# Mutating a minibinder against a Maritalea Hpt domain

The target was an Hpt domain-containing protein from Maritalea, with this sequence: MANAASRVVQKSTGHTSEGHERWIDLVFLGRQTMGNKSLEIEILKLFRSQLDIHLSQLAHLEDDTQLRVRLHTIKGAAHGVGAIEVGQLAAKAEKELLDTGHVQPSAMNRLRYAVQQTSDFIGELLTTK

The starting design was a 63-residue helical minibinder: MPEAESREELIRAIDEAAEELDPSARPLRRLLRRVRELARKPGPEGRRRARGLLRAIEFFLAQ

Modelled complex:
């Protein structure tokens, strides 16, 4: 019953086709906007413009309540647009804060990295024809 | 009619978000108007989509 045909791995041709869904799942986003392309573009522009600002504000928060609210909001924003990795990392950080009262610097660094990768990916989408 | 009440709550949340906007935030106001239109579509799919998008927009509003 085992079929090895689905295990054939195609090499990436441009370093761009694999893993991009983890930054923004465009199929999901198209479904969320119910096919409205201009709405999709406006959402991506707004999401990109705010990512670095809100993450920088998170790095400066001393109040755990504010941090928790911000992480929850980032999680919801990410889920709404299909930013899979940002959403997962924000959810993990929120759970860590709720469970232990702290978020490790490494968890914040992973979130920051995913934000950078997502922002860069959106930027390339908006400048590509 | 739980679905109707849920729609009304969602529309109220969208309207509250729009009221909080700086008058110069025209693109975000336009986006909220489009999300509101999704929320009014018949059936639960429009509401699910609009709720997801509203949460994304709340990220932009959280300053």
């Amino acid at each position: 019953m085992a079929n090895a045909a689905s295990r054939v791995v195609q090499k990436s041709t441009g370093h761009t086709s694999e893993g991009h869904e983890r930054w923004i799942d465009l199929v999901f986003l198209g479904r969320q906007t119910m096919g409205n392309k201009s709405l999709e573009i406006e959402i991506l522009k707004l999401f990109r413009s705010q990512l670095d600002i809100h993450l920088s504000q998170l790095a400066h928060l001393e109040d755990d309540t504010q941090l928790r609210v911000r992480l929850h909001t980032i999680k919801g924003a990410a889920h709404g647009v299909g930013a899979i990795e940002v959403g997962q990392l924000a959810a993990k950080a929120e759970k860590e804060l709720l469970d232990t009262g702290h978020v490790q610097p490494s968890a914040m660094n992973r979130l920051r990295y995913a934000v950078q990768q997502t922002s860069d990916f959106i930027g390339e989408l908006l400048t590509t024809k | 009619m739980p679905e109707a009440e849920s729609r009304e709550e969602l529309i109220r949340a969208i309207d509250e978000a729009a009221e909080e906007l700086d008058p110069s935030a025209r693109p975000l106001r336009r986006l909220l108007r489009r999300v509101r239109e999704l929320a009014r579509k018949p059936g639960p799919e429009g509401r699910r989509r609009a709720r997801g998008l509203l949460r994304a927009i709340e990220f932009f509003l959280a300053q």

The site was mostly helical. Target residues L39, I43, L46 and F47 formed a hydrophobic patch, flanked by R31, Q32 and the loop residue M34, and by the small residues T73, G76, A77 and G80. The binder faced this surface with its second and third helices.

All structures and binding outcomes here came from prediction, and none was measured. Each mutant was made from the current lead, the best binder up to that point, beginning with the starting design.

## P27K, L31S and G52Y

In the binder's second helix, L31 rested against target I43 and L46, while P27 had no consistent partner. G52, in the third helix, grazed target Q32. Together, these mutations were expected to reduce affinity. The mutant could not be placed reliably on the target. Losing leucine's hydrophobic contact was a plausible cause, though the other changes may have contributed.

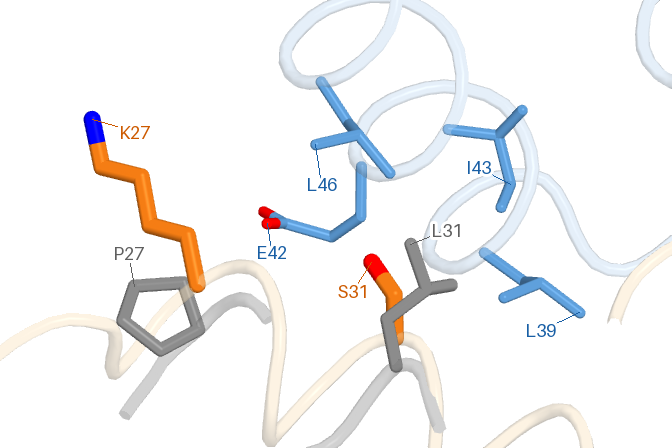
L31S and P27K near target L39, E42, I43 and L46, with old side chains in gray, new ones in orange and target residues in blue. Here and below, any dashes link polar atoms that lie close in one sampled model; the text follows the consensus of the predictions, so the two can differ.

## R49Y

Binder R49, in the third helix, lay against target R31, Q32 and M34 and hydrogen-bonded to Q32. Tyrosine here was expected to reduce affinity, and no dependable binding arrangement emerged. Arginine's reach and hydrogen bonding apparently outweighed any repulsion from the like-charged target R31.

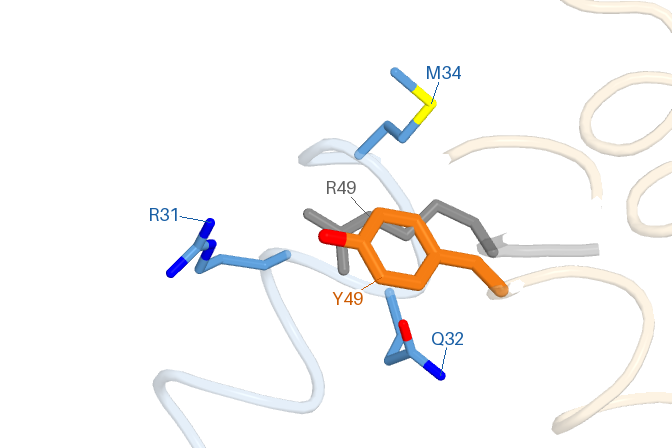
R49Y beside target R31, Q32 and M34.

## F59R

The ring of binder F59, in the third helix, covered target T73 and A77. The expected effect of arginine was reduced affinity. The binder's position became uncertain, perhaps because a flexible, charged side chain could not replace a flat ring over these small residues.

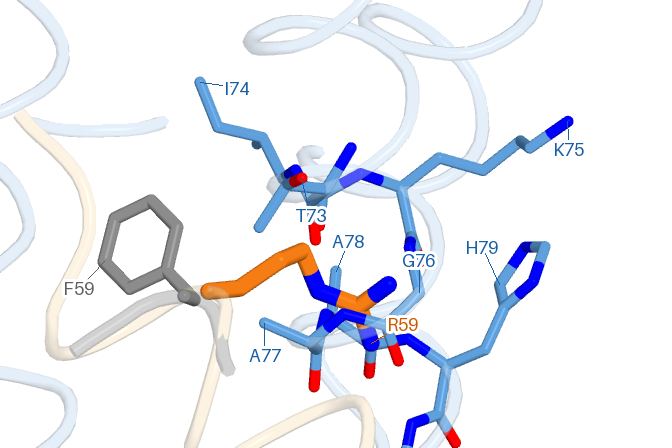
F59R, laid onto the earlier design's pose, with target residues T73 through G80.

## F59K

Lysine was tried in place of the same ring over target T73 and A77. It was expected to reduce affinity. With no trustworthy complex to inspect, the likely explanation was again lost ring contact, along with the cost of partly burying a charge.

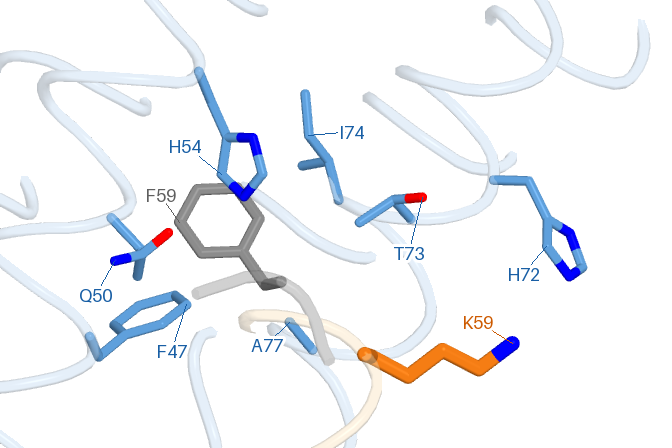
F59K with nearby target residues, including H72, T73 and A77.

## L31K, R34Y and R55L

Binder L31 touched target I43 and L46, and its helix neighbor R34 met target L39 and hydrogen-bonded to S38. Binder R55, in the third helix, had no regular contact. This combination was expected to reduce affinity sharply. Its contacts could not be assigned, but lysine facing the hydrophobic patch was a reasonable suspect.

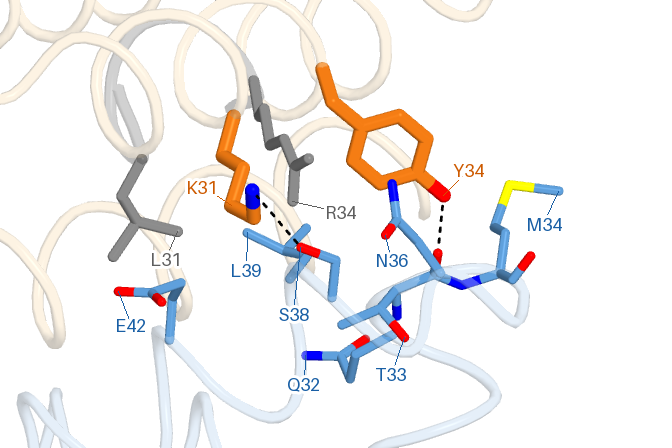
R34Y and L31K with target residues including S38, L39 and E42.

## Q63R

The binder's last residue, Q63, only brushed target H54, Q57 and R70. Arginine was expected to leave affinity about the same, and it was not kept. It found no lasting partner, suggesting that this end of the chain contributed little.

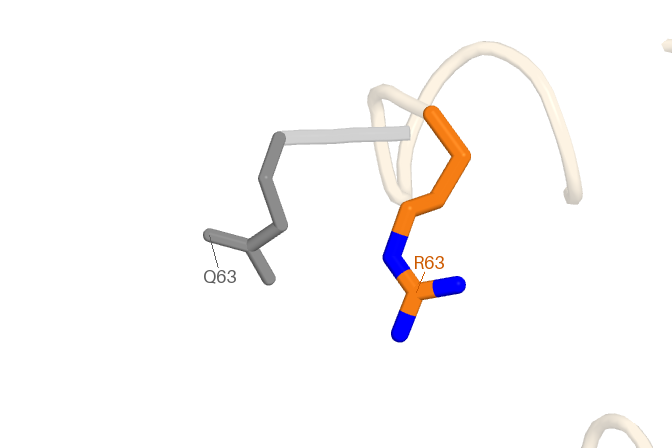
Q63R, with the old binder laid onto the new pose and no target residue close enough to draw.

## R34G, R49I and E58R

Binder R34 and R49 hydrogen-bonded to target S38 and Q32, respectively, while E58 in the binder's third helix had no stable partner. A large reduction in affinity was expected for this mutant, which had no convincing placement. Neither glycine nor isoleucine could make those side-chain bonds, and glycine may also have loosened the helix.

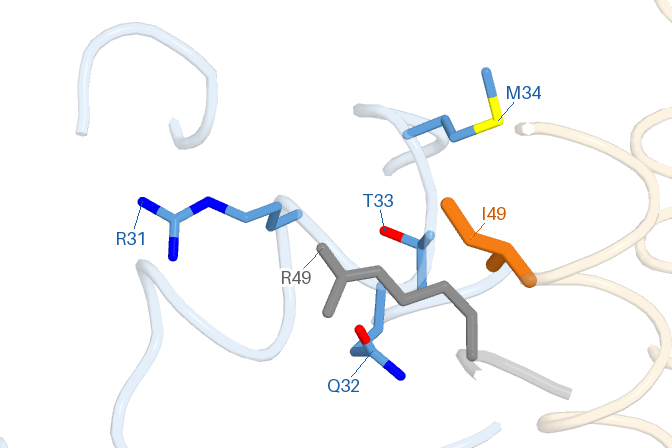
R49I beside target R31, Q32, T33 and M34.

## L31K, G52R and F60L

Binder F60, in the third helix, sat against target L46, F47 and Q50. Binder L31 met target I43 and L46, and G52 skimmed target Q32. The three mutations were expected to reduce affinity. The bound geometry was unresolved. Altering both hydrophobic residues may have weakened the center of the interface, but no single mutation could be blamed.

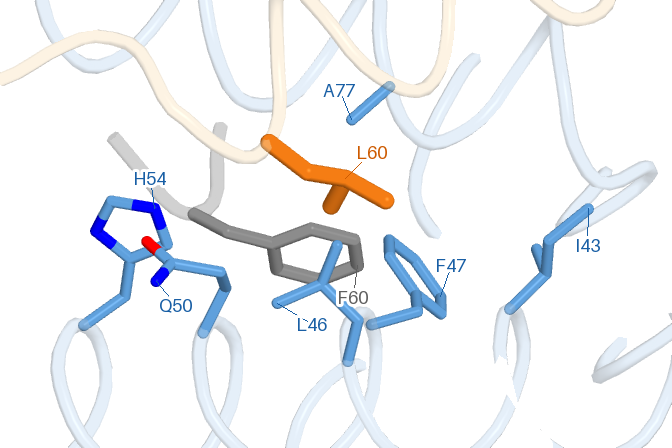
F60L among target I43, L46, F47 and Q50.

## R34I, R49H and A62S

This mutant replaced the binder arginines bonded to target S38 and Q32, along with A62, which lightly touched target T73 from the third helix. Affinity was expected to fall. No reliable complex was obtained, so loss of the arginine hydrogen bonds remained only a possible reason.

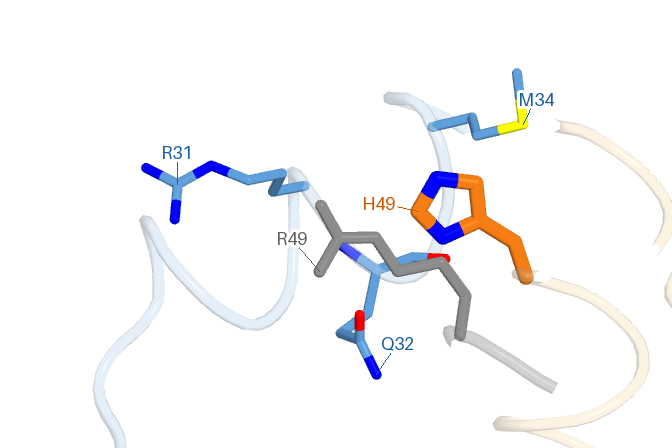
R49H near target R31, Q32 and M34.

## F60M

Binder F60 pressed against target L46, F47 and Q50. Methionine was expected to enhance affinity greatly, and this mutant became the current lead. M60 kept the same partners. Nearby, binder I57 gained contact with target I43, while binder L53 traded target I43 for T33. A slimmer, more flexible side chain probably let the third helix settle more comfortably than the rigid ring had.

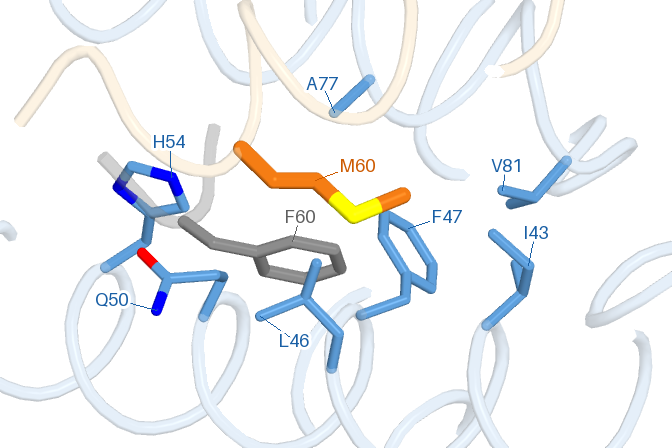
F60M with target residues including I43, L46, F47 and Q50.

## K41R, G52N and F59Y

In the current lead, loop residue K41 leaned on target M34, G52 had no persistent contact, and F59 covered target G76 and A77. The combination was expected to enhance affinity, and all three mutations were carried forward. Y59 preserved the ring's contacts, while R41 and N52 only grazed target M34 and Q32, respectively. Binder R49 gained a hydrogen bond to the backbone of target R31. That bond may have helped, though the credit could not be divided among the mutations.

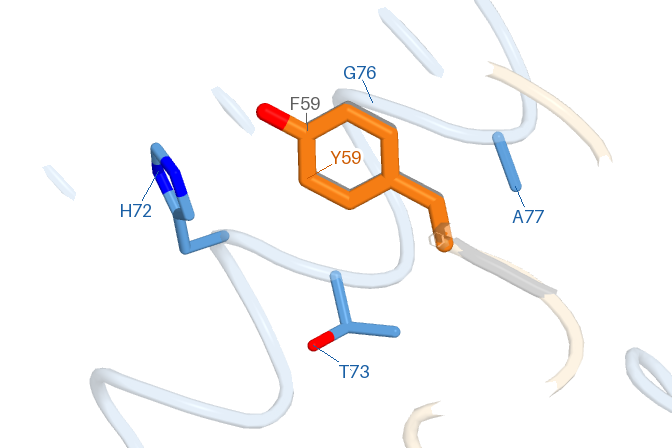
F59Y beside target H72, T73, G76 and A77.

## L31W

Binder L31 now nestled against target E42, I43 and L46. Tryptophan was expected to reduce affinity substantially. W31 touched target L39 and I43, giving up E42 and L46. Binder Y59 gained a hydrogen bond to target H72, but binder E45, R49 and L53 lost packing against target M34, Q32 and T33, respectively. The bulky ring seemed to disturb the fit well beyond its own position.

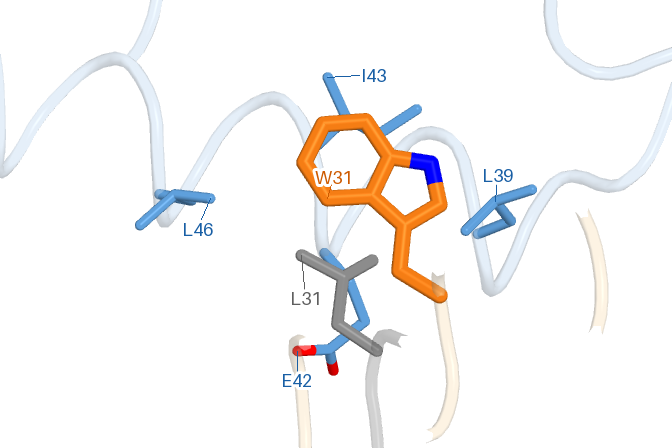
L31W against target L39, E42, I43 and L46.

## R12E, R34L and P44G

Binder R34 lay along target S38, L39 and E42, forming a salt bridge with E42. Neither R12, in the binder's first helix, nor P44, in its third, engaged the target consistently. Enhanced affinity was expected, making this mutant the current lead. L34 kept target S38 and L39 without the salt bridge, and E12 and G44 stayed unengaged. Binder Y59 added target T73, and M60 added target I43 and A77. Closer seating of the third helix may have explained the gain, but its source was not isolated.

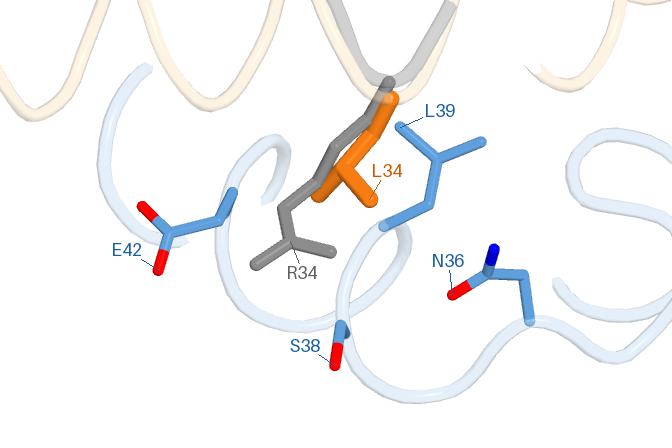
R34L near target N36, S38, L39 and E42.

## L38S, R49Y and A56T

Binder L38, in the second helix, touched target M34, R49 hydrogen-bonded to target R31 and Q32, and A56 sat over target G80. These mutations were expected to reduce affinity. S38 merely brushed target L39, and Y49 kept its neighbors but lost the hydrogen bonds. Although T56 added target A77, binder L53 lost target T33 and I43. A looser hold on the target's R31 to M34 stretch probably contributed.

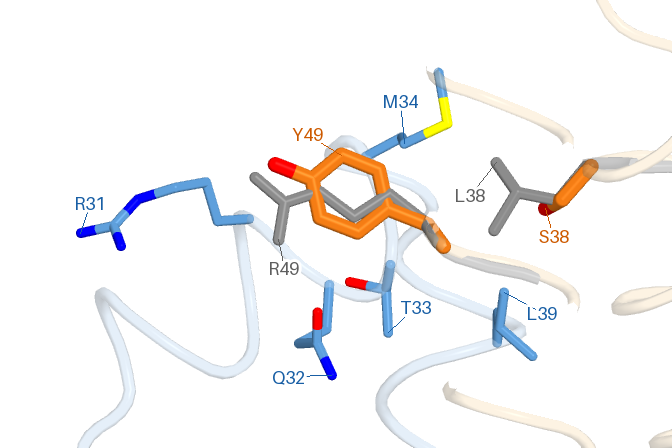
R49Y and L38S with target R31, Q32, T33, M34 and L39.

## L38F, R49M and A56S

The same binder positions changed again: L38 beside target M34, R49 bonded to target R31 and Q32, and A56 over target G80. Affinity was expected to drop steeply. F38 spread across target T33, M34 and L39, and S56 hydrogen-bonded to the backbone of target G80. However, M49 lacked arginine's hydrogen bonds, and binder L31 lost target L46. The new contacts apparently did not compensate for those given up.

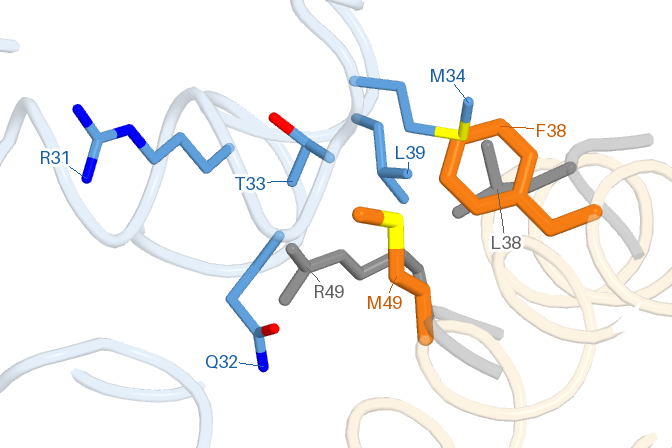
R49M and L38F with target R31, Q32, T33, M34 and L39.

## G46P

Binder G46, early in the third helix, made glancing contact with target M34. Proline was expected to leave affinity essentially unchanged and was not adopted. P46 settled against target M34, and binder L28 met target L46. Meanwhile, binder R41 lost its contact with target M34, and R49 lost its bond to the target R31 backbone. Gains and losses plausibly canceled.

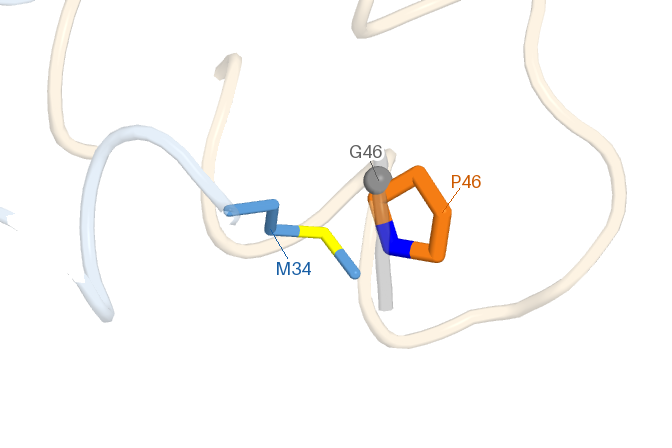
G46P beside target M34.

## R30P, M60F and L61W

Binder R30, in the second helix, formed a salt bridge with target E42. M60 contacted target I43, L46, F47, Q50 and A77, and its neighbor L61 touched target L46. This set was expected to reduce affinity severely, and the binder had no credible placement. Restoring phenylalanine reversed an earlier predicted gain, while proline may have distorted its helix and tryptophan may have added crowding.

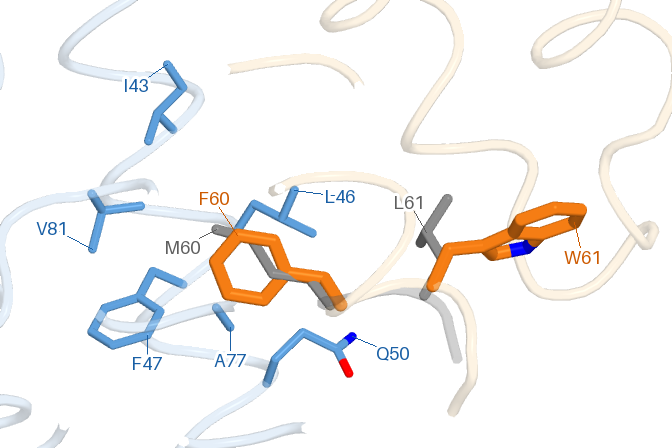
M60F and L61W with target residues including I43, L46, F47 and Q50.

## L31P

Binder L31 spanned target E42, I43 and L46. With proline, reduced affinity was expected. P31 retained only target E42, and binder L53 and M60 both lost target I43. Proline probably lacked the reach to cover the hydrophobic patch, and its missing backbone hydrogen-bond donor may have strained the helix.

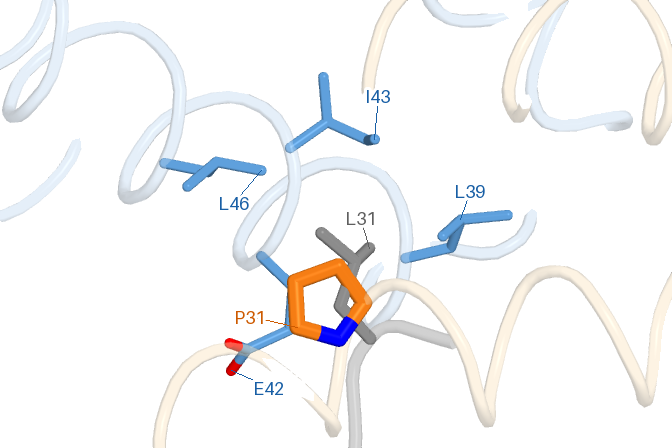
L31P near target L39, E42, I43 and L46.

## L53D, I57F and Y59D

Along the binder's third helix, L53 touched target Q32, T33, L39 and I43, I57 met target I43 and L46, and Y59 covered target T73, G76 and A77. The mutations were expected to reduce affinity greatly. No well-defined complex emerged. Placing aspartates against largely nonpolar surface was a likely cause, although the larger residue at position 57 could also have interfered.

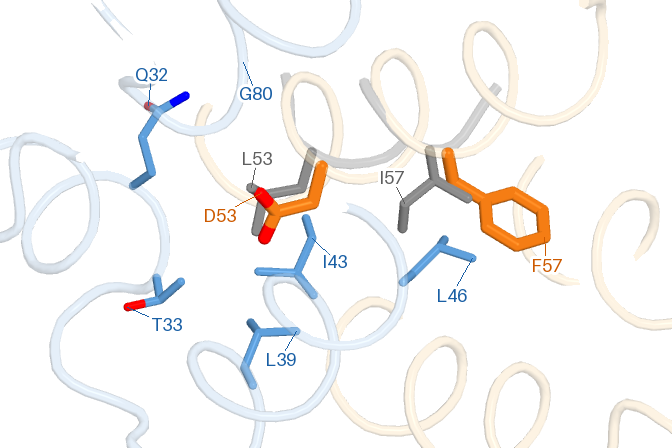
L53D and I57F, laid onto the earlier design's pose, with target residues including Q32, L39, I43 and L46.

## The final design and what the target wants

The best design carried R12E, R34L, K41R, P44G, G52N, F59Y and F60M: MPEAESREELIEAIDEAAEELDPSARPLRRLLRLVRELARRPGGEGRRRARNLLRAIEYMLAQ

Its interface was confidently predicted, and the mutations together were expected to enhance affinity greatly over the start.

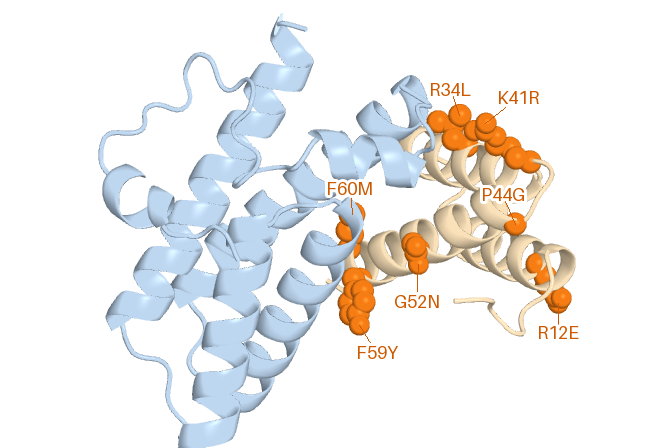
The whole final complex, with the target in pale blue, the binder in pale orange and side chains that differ from the start as orange spheres.

The predictions favored medium-sized nonpolar side chains over the target's L39, I43, L46 and F47 patch, supplied by binder L31, L53, I57, M60 and L61. The clearest evidence came from single mutations: methionine outperformed phenylalanine at position 60, and leucine outperformed tryptophan and proline at position 31.

Around that center, they favored an aromatic ring at binder position 59, over target T73, G76 and A77, and arginine at position 49, hydrogen-bonding to target Q32 and the R31 backbone. Leucines at binder positions 34 and 38 and alanine at 56 completed the favored surface, though these positions were changed only in combinations.

The predictions argued against charge at binder position 59, against replacing R49, and against bulky rings at positions 31 and 60. Proline at 31 was also disfavored, as were, with less certainty, polar or charged residues at 31 and 53, where the binder faced the target's hydrophobic patch.